# Reading a Binder Interface, One Substitution at a Time

One phenylalanine gives this target site its character: it sits on a helix with its aromatic ring available to a partner, where many proteins would show a charged or polar residue. The target is an ATP-binding cassette domain-containing protein from Flammeovirgaceae, and proteins of this family use ATP to drive their work. The binder is a minibinder of 69 residues. Everything said here about structure and binding comes from computation, not from measurement.

Target sequence: MDIQLTALNKKFARDWIFKKLDFQFEIGKKYAITGNNGSGKTTLLRIIAGIDQLSSGEIKYSLNGENIPVEKIFKLLSYAGPYTELIEEFKLSELIDFYLKFKALEIDKAEFIAKTGFRGFEDKIVKNFSSGMKQKLKLGLALYTKNNLVLLDEPTSNFDQINTNWYLDLIKKKYLNKTIIICSNQKIEYDFCDQVLNIMDYKK

Starting binder sequence: DEEEYERIFRQWARRKFEKALRRRRSGSSLRDLRVAFEQVKEAQVFFGVRPFNEEEERAAERALRRAAR

Co-folded model of the target and the binder:
């Protein structure tokens, strides 16, 4: 997915989150959005995801030379953040089945469960998962989804070192048909990225 | 089937938002209400399922603006 940001402005109440933001994301590359907590990283990522609205400016999404309307982008992306809520009343198996009704994985369900370390948890209710297990489930679904755009917000939030290493092994693979954008303040989460967008450069 | 899963998701999302509105009227912070709405919108993108039609989304946004007073 190629994404062009042109003169993006976002205002919340009387405060500018960012102003005159220009940037280009290219297919097959990994990007980090960095900045202090509360600086607007998550806001920019949510705007790219089509969740939040701009104040002014333009976002163009293109795939194979064709423009993709913002209202259709959610079918071509996966998103995982610390506030992304699961349907916690489901068992793990049921939640994966629900996800598969609307999105496809690059691997089958059994292989997904194995690769995420959830063997034996198929019948466990997600509400009873630790915060680290819930984050790993969200991240695994986002990274194994068959798509063109991956948006991650603080991906190792609530992770121990074992899960952090799992994330690093998975994210560092080559994804020739994907654009990957990571909001982070922790260099270990993003130091492998091709480019960095520091949101602080667009505060005024 | 897919229609049943969409109905389950819509019910889940509506319960989350309505619970947050009731808590706001009982004195919880506006931040808590906004976080609940953001959770539903992120879940929409995560699962690829719209919980609200356009009219329902506008109504939810109006409720957030009223709660901001």
């Amino acid at each position: 997915m190629d994404i062009q940001l042109t003169a993006l402005n976002k205002k919340f109440a009387r405060d500018w989150i960012f102003k005159k933001l220009d940037f280009q994301f290219e297919i097959g590359k990994k990007y980090a959005i960095t900045g202090n907590n509360g600086s607007g990283k998550t806001t920019l990522l949510r705007i790219i995801a089509g969740i939040d609205q701009l104040s002014s400016g333009e976002i163009k999404y293109s795939l194979n030379g064709e423009n993709i309307p913002v209202e259709k982008i959610f079918k071509l992306l996966s998103y995982a953040g610390p506030y992304t809520e699961l349907i916690e009343e489901f068992k793990l198996s049921e939640l994966i089945d629900f996800y598969l009704k609307f999105k496809a994985l690059e691997i089958d369900k059994a292989e997904f469960i194995a690769k995420t370390g959830f063997r034996g948890f198929e019948d466990k209710i997600v509400k009873n998962f630790s915060s680290g297990m819930k984050q790993k489930l969200k991240l695994g679904l986002a990274l194994y989804t068959k798509n063109n755009l991956v948006l991650l917000d603080e991906p190792t939030s609530n992770f121990d070192q074992i899960n952090t290493n799992w994330y690093l092994d998975l994210i560092k693979k080559k994804y020739l048909n994907k654009t990957i954008i990571i909001c982070s303040n922790q260099k270990i989460e993003y130091d492998f990225c091709d480019q960095v967008l520091n949101i602080m450069d667009y505060k005024k | 089937d897919e229609e049943e899963y969409e109905r389950i998701f819509r019910q889940w999302a509506r319960r989350k938002f309505e619970k947050a509105l009731r808590r706001r009227r009982s004195g919880s912070s506006l931040r808590d209400l906004r976080v609940a709405f953001e959770q539903v919108k992120e879940a929409q993108v995560f699962f690829g399922v719209r919980p609200f039609n356009e009219e329902e989304e506008r109504a939810a946004e109006r409720a957030l603006r009223r709660a901001a007073r």

The phenylalanine is the target's Phe102. In the starting model, the binder's first helix lays Glu2, Tyr5 and Glu6 against it, and Val49, in a loop, touches it too. The same helix reaches the target's Phe98, Phe90, Glu85 and Ile87. The binder's second helix covers the neighboring ground: Glu42 pairs with the target's Arg46, while Phe46 and Phe47 enter a greasy area around the target's Leu86 and Tyr99.

Each variant below is compared with the baseline, meaning the best design so far. Try to answer each question before reading on.

## 1. Gln39→Arg + Phe46→Pro

Does the Gln39→Arg + Phe46→Pro variant outperform the baseline at binding?

Result: No, it is predicted to underperform, so the starting design remains the baseline. Both positions are on the binder's second helix. Phe46 spreads over the target's Thr84, Leu86, Tyr99, Lys138 and Leu141; proline keeps only Tyr99. Arg39 does the opposite, touching the target's Tyr83 and Glu85 more firmly than glutamine did. The likely reason for the decline is the lost aromatic bulk at 46, though the two substitutions were not separated.

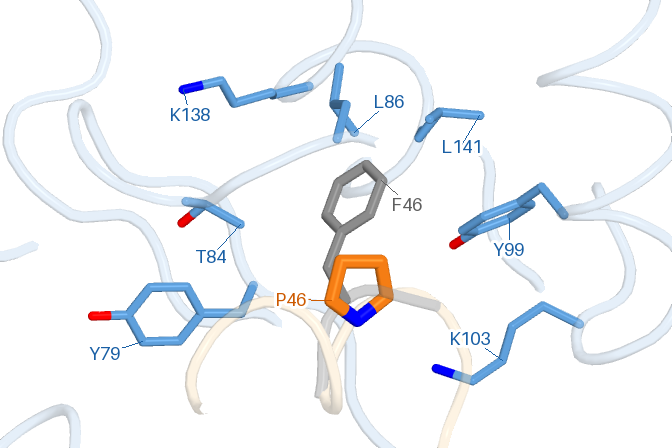
Close-up of Phe46→Pro, with the old side chain gray, the new one orange, and the target's Tyr79, Thr84, Leu86, Tyr99, Lys103, Lys138 and Leu141 blue. Only one of the repeated predictions is pictured each time, with dashes for its possible hydrogen bonds; the description keeps to bonds found in a majority of the models.

## 2. Phe47→Leu

Claim: the Phe47→Leu variant and the baseline bind the target about equally. True or false?

Result: False; the variant is predicted to bind worse, and the baseline stands. Phe47, near the end of the binder's second helix, contacts the target's Leu86, Ile87, Leu95, Phe98 and Tyr99. Leucine keeps Tyr99, picks up Phe102 and loses the rest. Both side chains are hydrophobic, so the shortfall probably reflects leucine's smaller size and its lack of an aromatic ring.

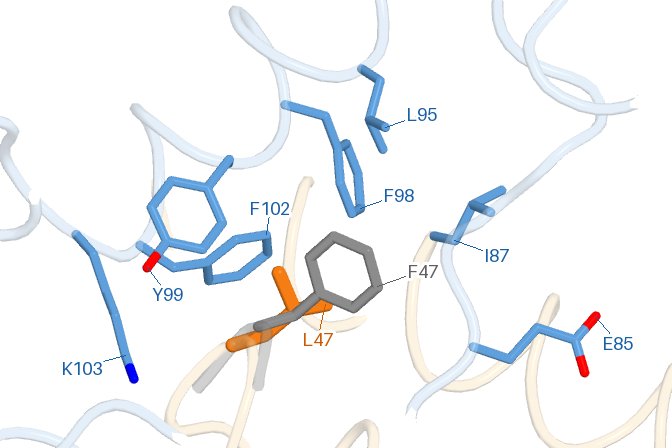
Close-up of Phe47→Leu, with the target's Glu85, Ile87, Leu95, Phe98, Tyr99, Phe102 and Lys103.

## 3. Gln39→Met

In terms of binding, is the Gln39→Met variant an improvement or a regression over the baseline?

Result: Neither; it is predicted to perform on par, and it is not carried forward. Gln39, on the binder's second helix, makes only light contact with the target's Tyr83 and Glu85. Methionine rests more firmly on Glu85 but gives up Tyr83. Trading one marginal contact for another plausibly leaves little net change.

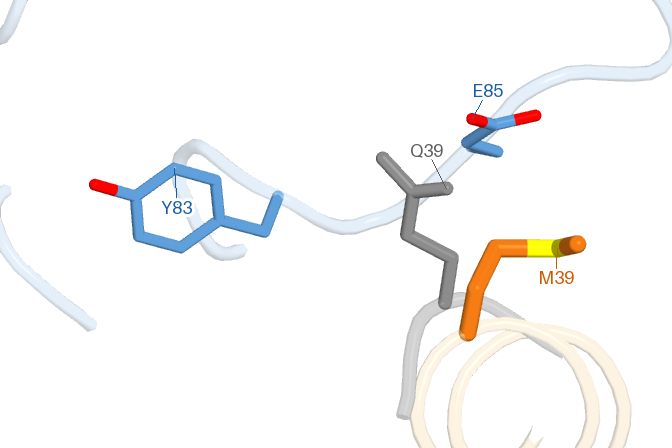
Close-up of Gln39→Met, with the target's Tyr83 and Glu85.

## 4. Val49→Trp

Could you be kind and say whether after Val49→Trp the binder attaches to the target better than before?

Result: No, it is predicted to attach less well, and the baseline is unchanged. Val49 is in the loop after the binder's second helix, against the target's Phe102. Tryptophan still touches Phe102, but elsewhere the binder's Glu2 loses its own contact with that residue and the binder's Phe47 lets go of the target's Leu86. The inference is that so large a side chain crowds its neighbors, even though an aromatic partner for Phe102 sounds attractive on paper.

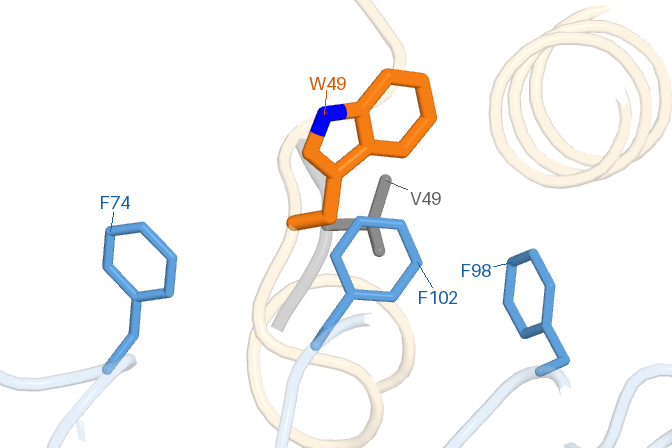
Close-up of Val49→Trp, with the target's Phe74, Phe98 and Phe102.

## 5. Arg34→Glu

Does Arg34→Glu make this binder stickier to the target?

Result: Yes, it is predicted to be stickier, and this variant becomes the new baseline. Arg34, on the binder's second helix, only grazes the target's Phe12, and Glu34 has no lasting contact at all. Elsewhere, the binder's Lys41 even loses its touch on the target's Ile51. The contacts therefore do not explain the gain. The substitution does reverse a charge, which can act over a distance, but that remains a guess.

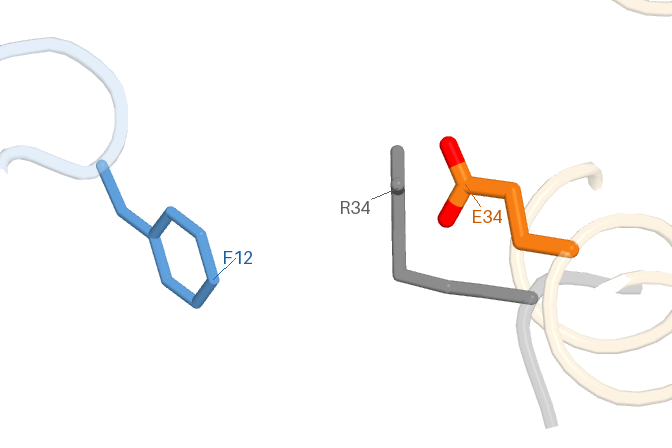
Close-up of Arg34→Glu, with the target's Phe12.

## 6. Tyr5→Arg + Phe9→Gly

I hope you don't mind my asking, but does Tyr5→Arg + Phe9→Gly reduce how well the binder holds onto the target?

Result: Yes, the hold is predicted to be greatly reduced, and the baseline stays. Both residues are on the binder's first helix. Tyr5 lies against the target's Phe98, Lys101 and Phe102, and Phe9 against Phe98. Arg5 keeps Phe102 and hydrogen-bonds to the backbone of Lys101, while Gly9 reaches nothing steadily. The whole binder shifts, and its Glu2, Glu6 and Ile8 lose their aromatic contacts. Removing two aromatic rings from a phenylalanine-rich surface is a reasonable explanation, but the pair cannot be split.

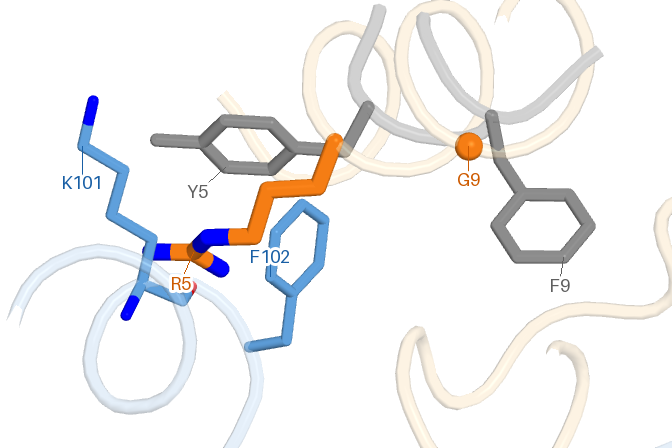
Close-up of Tyr5→Arg + Phe9→Gly, with the old binder laid onto the new pose and the target's Lys101 and Phe102 shown.

## 7. Glu42→Arg + Phe47→Asn

Does the Glu42→Arg + Phe47→Asn variant outperform the baseline at binding?

Result: No, it is predicted to underperform by a wide margin, so nothing is carried forward. In the baseline, the binder's Glu42 forms a salt bridge with the target's Arg46 and a hydrogen bond with Thr84, while Phe47 fills the area around the target's Leu86, Ile87, Leu95, Phe98 and Tyr99. With both replaced, the model no longer settles on a trustworthy way of docking, so new contacts cannot be read. A positive charge facing Arg46 and a polar group among hydrophobic residues both look unfavorable; their shares are unknown.

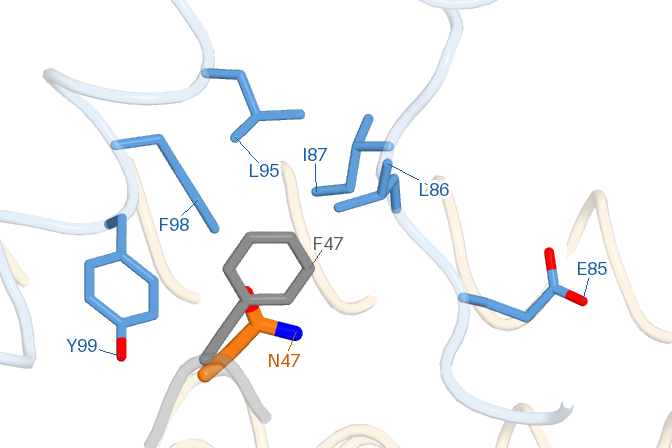
Close-up of Phe47→Asn, with the target's Glu85, Leu86, Ile87, Leu95, Phe98 and Tyr99.

## 8. Ala43→Ser + Glu54→Arg

Claim: the Ala43→Ser + Glu54→Arg variant and the baseline bind the target about equally. True or false?

Result: False; the variant is predicted to bind better and becomes the new baseline. Ala43, on the binder's second helix, only skims the target's Glu85. The side chain of Ser43 hydrogen-bonds to the backbone of Glu85. Position 54, on the third helix, has no steady target contact before or after. Elsewhere, the binder's Glu2 gains a salt bridge with the target's Lys75, and its Arg31 a hydrogen bond with Tyr83. Serine's small polar group may well help, but the two substitutions arrived together and share the credit.

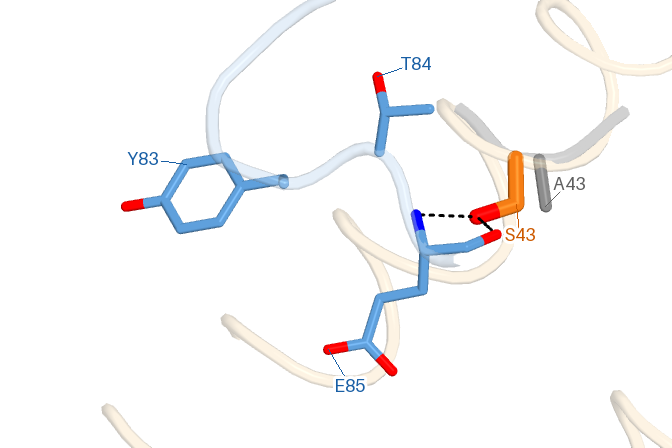
Close-up of Ala43→Ser, with the target's Tyr83, Thr84 and Glu85.

## 9. Glu6→Leu + Glu42→Asn

In terms of binding, is the Glu6→Leu + Glu42→Asn variant an improvement or a regression over the baseline?

Result: A regression, by prediction, and the baseline holds. On the binder's first helix, Glu6 rests against the target's Phe102; Leu6 gives that up for a faint touch on Phe98. On the second helix, Glu42 has a salt bridge with the target's Arg46, hydrogen bonds to Thr84 and to the backbone of Tyr83 and Thr84, and several neighboring contacts. Asn42 keeps only a hydrogen bond to Arg46 and contact with Tyr83. Asparagine is neutral, so it cannot replace the salt bridge, which may account for part of the loss.

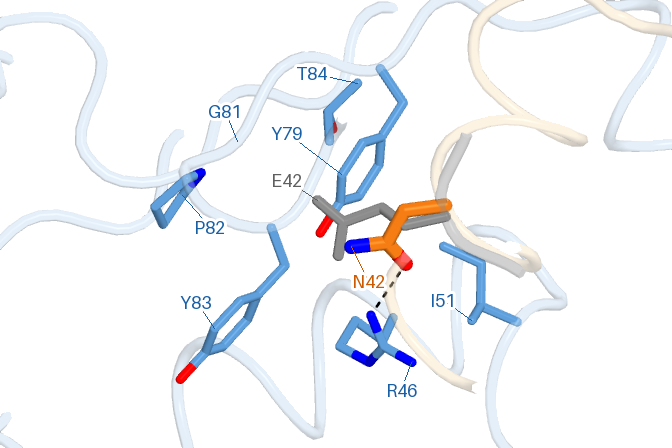
Close-up of Glu42→Asn, with the target's Arg46, Ile51, Tyr79, Gly81, Pro82, Tyr83 and Thr84.

## 10. Val49→Ile + Asn53→Thr

Could you be kind and say whether after Val49→Ile + Asn53→Thr the binder attaches to the target better than before?

Result: Yes, it is predicted to attach better, and this variant becomes the new baseline. Both positions are in the loop between the binder's second and third helices. Ile49 stays against the target's Phe102, as valine did, and position 53 has no steady target contact either way. Elsewhere the changes are mixed: the binder's Glu38 gains a salt bridge with the target's Arg46, but Glu2 loses its salt bridge with Lys75. Isoleucine's slightly larger hydrophobic side chain may suit Phe102, though the pair was not separated.

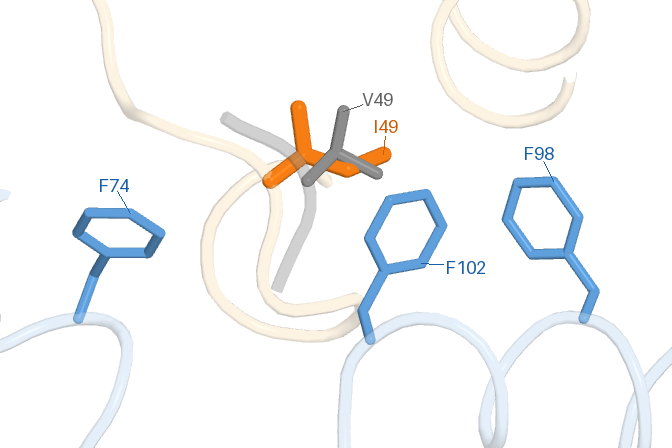
Close-up of Val49→Ile, with the target's Phe74, Phe98 and Phe102.

## 11. Arg14→Ala

Does Arg14→Ala make this binder stickier to the target?

Result: No, it is predicted to be about equally sticky, and the baseline is kept. Arg14 is on the binder's first helix but has no steady contact with the target, and neither does Ala14. With nothing at the interface to lose, a flat outcome is unsurprising, even for the removal of a whole charged side chain.

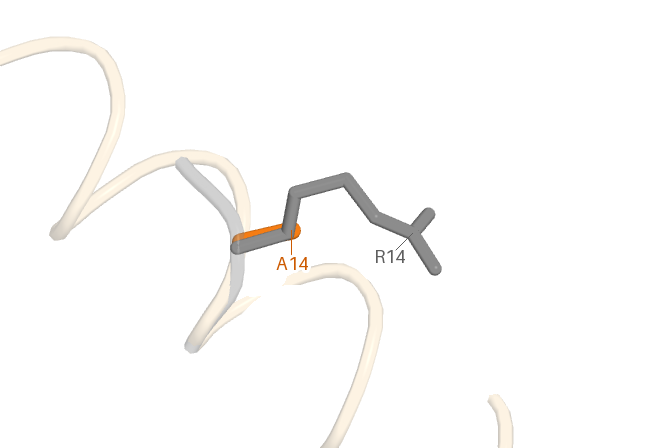
Close-up of Arg14→Ala, where no target residue is close enough to be drawn.

## 12. Glu42→Arg

I hope you don't mind my asking, but does Glu42→Arg reduce how well the binder holds onto the target?

Result: Yes, the hold is predicted to be reduced, and the baseline stays. Here the charge reversal at position 42 stands alone. Glu42's salt bridge with the target's Arg46 and its hydrogen bonds around Tyr83 and Thr84 all vanish. Arg42 instead lies over the target's Arg46 and Ile51, and the binder's Glu38 loses its own salt bridge with Arg46. Two positive charges brought close together should repel, which fits the decline.

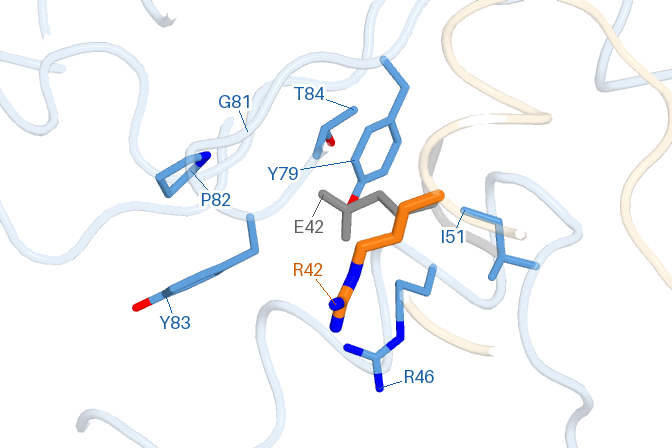
Close-up of Glu42→Arg, with the target's Arg46, Ile51, Tyr79, Gly81, Pro82, Tyr83 and Thr84.

## 13. Lys19→Arg + Phe47→Tyr

Does the Lys19→Arg + Phe47→Tyr variant outperform the baseline at binding?

Result: No, the two are predicted to perform alike, and the baseline is kept. Position 19, on the binder's first helix, has no steady target contact with either residue. At 47, tyrosine keeps the target's Ile87, Phe98 and Tyr99, loses Leu95, and gains a side-chain hydrogen bond to the backbone of Ile87. Tyrosine retains the aromatic ring, so the gain and the loss may roughly cancel.

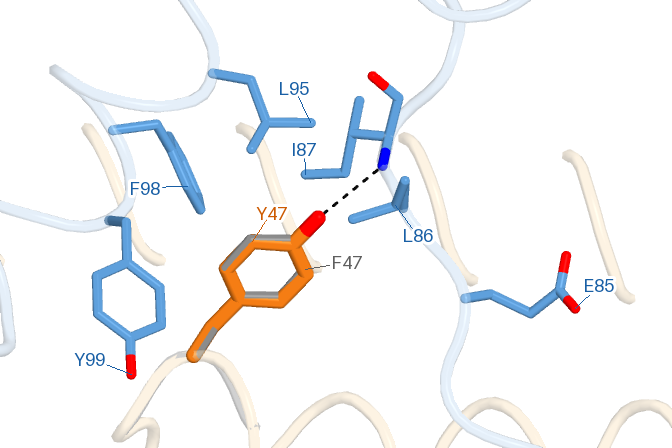
Close-up of Phe47→Tyr, with the target's Glu85, Leu86, Ile87, Leu95, Phe98 and Tyr99.

## 14. Leu21→His + Phe47→Tyr

Claim: the Leu21→His + Phe47→Tyr variant and the baseline bind the target about equally. True or false?

Result: True, about equally, as far as the prediction goes; the baseline remains. Position 21, on the binder's first helix, is away from the target before and after. Tyr47 again exchanges the target's Leu95 for a hydrogen bond to the backbone of Ile87. The binder's Val35 also loses its contact with the target's Tyr83, with no visible cost to the predicted binding. An aromatic ring at 47 again seems to be enough.

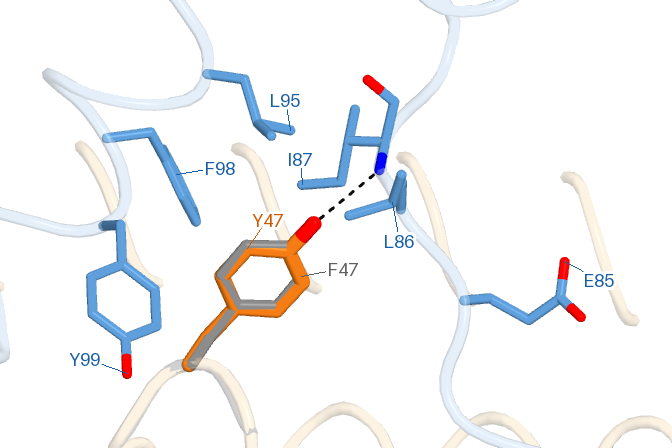
Close-up of Phe47→Tyr, made together with Leu21→His, with the target's Glu85, Leu86, Ile87, Leu95, Phe98 and Tyr99.

## 15. Tyr5→Asp + Glu42→Lys

In terms of binding, is the Tyr5→Asp + Glu42→Lys variant an improvement or a regression over the baseline?

Result: A regression, by prediction, and the baseline stands. On the first helix, Asp5 gains a salt bridge with the target's Lys101 and still touches Phe102, but loses Phe98. On the second, Lys42 gives up all of Glu42's contacts and leaves a positive charge near the target's Arg46. That repulsion probably matters, and the new salt bridge at position 5 evidently does not make up the difference. How much each substitution contributes is unresolved.

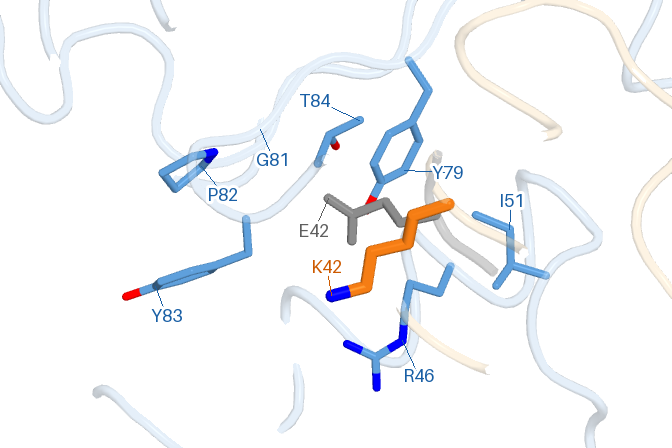
Close-up of Glu42→Lys, with the target's Arg46, Ile51, Tyr79, Gly81, Pro82, Tyr83 and Thr84.

## 16. Tyr5→Phe + Gly48→Ala

Could you be kind and say whether after Tyr5→Phe + Gly48→Ala the binder attaches to the target better than before?

Result: No, it is predicted to attach far less well, and the baseline is unchanged. The contacts do not explain this. Phe5 still meets the target's Phe98, Lys101 and Phe102, and Ala48, in the loop after the second helix, touches Phe102 and Lys103 more firmly than glycine did. One possibility is that the loop needs glycine's small size and freedom, but the lost tyrosine hydroxyl could matter as well.

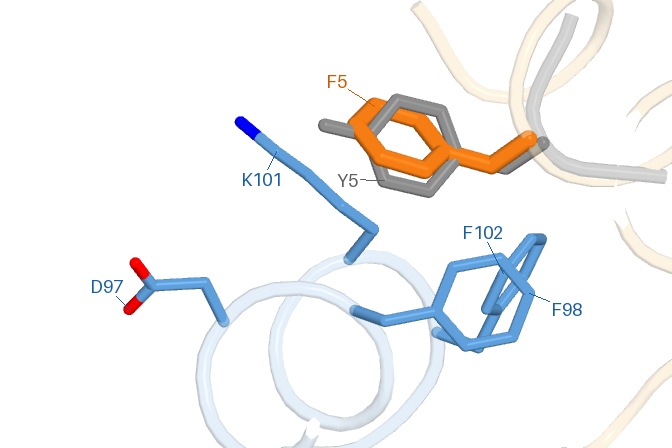
Close-up of Tyr5→Phe, with the target's Asp97, Phe98, Lys101 and Phe102.

## 17. Phe47→Tyr + Ala63→Glu

Does Phe47→Tyr + Ala63→Glu make this binder stickier to the target?

Result: No, it is predicted to be about equally sticky, and the baseline is kept. Position 63, on the binder's third helix, has no steady target contact with alanine or glutamate. Tyr47 makes the same exchange as before, losing the target's Leu95 and hydrogen-bonding to the backbone of Ile87. The like-for-like aromatic swap is the probable reason for so little change.

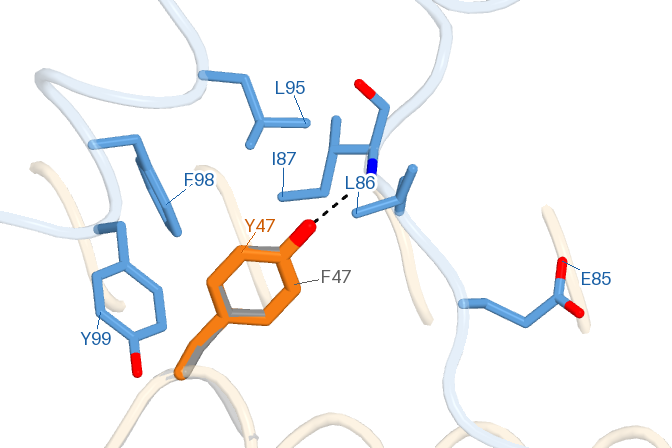
Close-up of Phe47→Tyr, made together with Ala63→Glu, with the target's Glu85, Leu86, Ile87, Leu95, Phe98 and Tyr99.

## The best design

The overall best is the baseline set by Val49→Ile + Asn53→Thr. It also carries Arg34→Glu and Ala43→Ser + Glu54→Arg, and it is predicted to bind far better than the starting design.

Final binder sequence: DEEEYERIFRQWARRKFEKALRRRRSGSSLRDLEVAFEQVKESQVFFGIRPFTREEERAAERALRRAAR

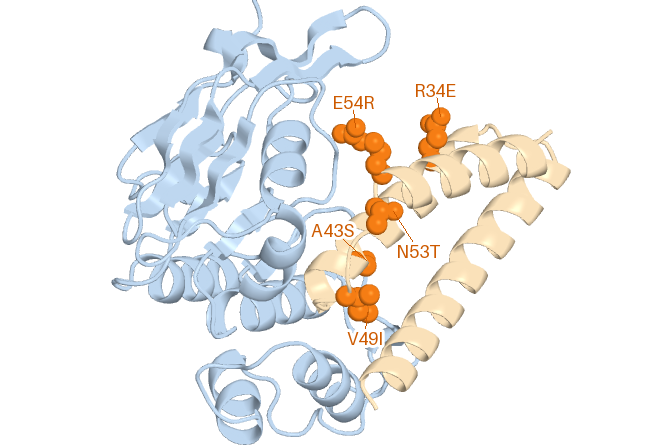
The whole final complex, with the target pale blue, the binder pale orange, and the side chains that differ from the start as orange spheres.

## What this target wants from a binder

The predictions favor a negative charge facing the target's Arg46. Glutamate at binder position 42 does this while also bonding around Tyr83 and Thr84. Arginine there is worse on its own, and asparagine and lysine appear only in weaker variants that carried a second substitution. The binder's Glu38 adds another salt bridge to Arg46 in the final model.

They also favor an aromatic ring at position 47, among the target's Ile87, Phe98 and Tyr99. Phenylalanine and tyrosine look interchangeable, leucine alone falls short, and asparagine appears only in a much weaker pair. Phenylalanine at 46 fills the neighboring area; proline there came with a loss, though not in isolation.

Against the target's Phe102, a medium-sized hydrophobic residue at position 49 seems best. Isoleucine belongs to an improved pair, while tryptophan alone is worse. Tyrosine at position 5 is worth keeping, since arginine, aspartate and phenylalanine all appear in weaker variants, but each had a companion. The same caution covers glycine at 48.

Serine at 43, bonding to the backbone of the target's Glu85, is promising but shares its credit. Glutamate at 34 helps on its own for reasons the contacts do not show. Position 39 tolerates methionine, and position 14, away from the interface, tolerates alanine.

What to avoid, then, is positive charge at position 42, loss of aromatic rings over the greasy surface, and oversized side chains in the loop beside Phe102.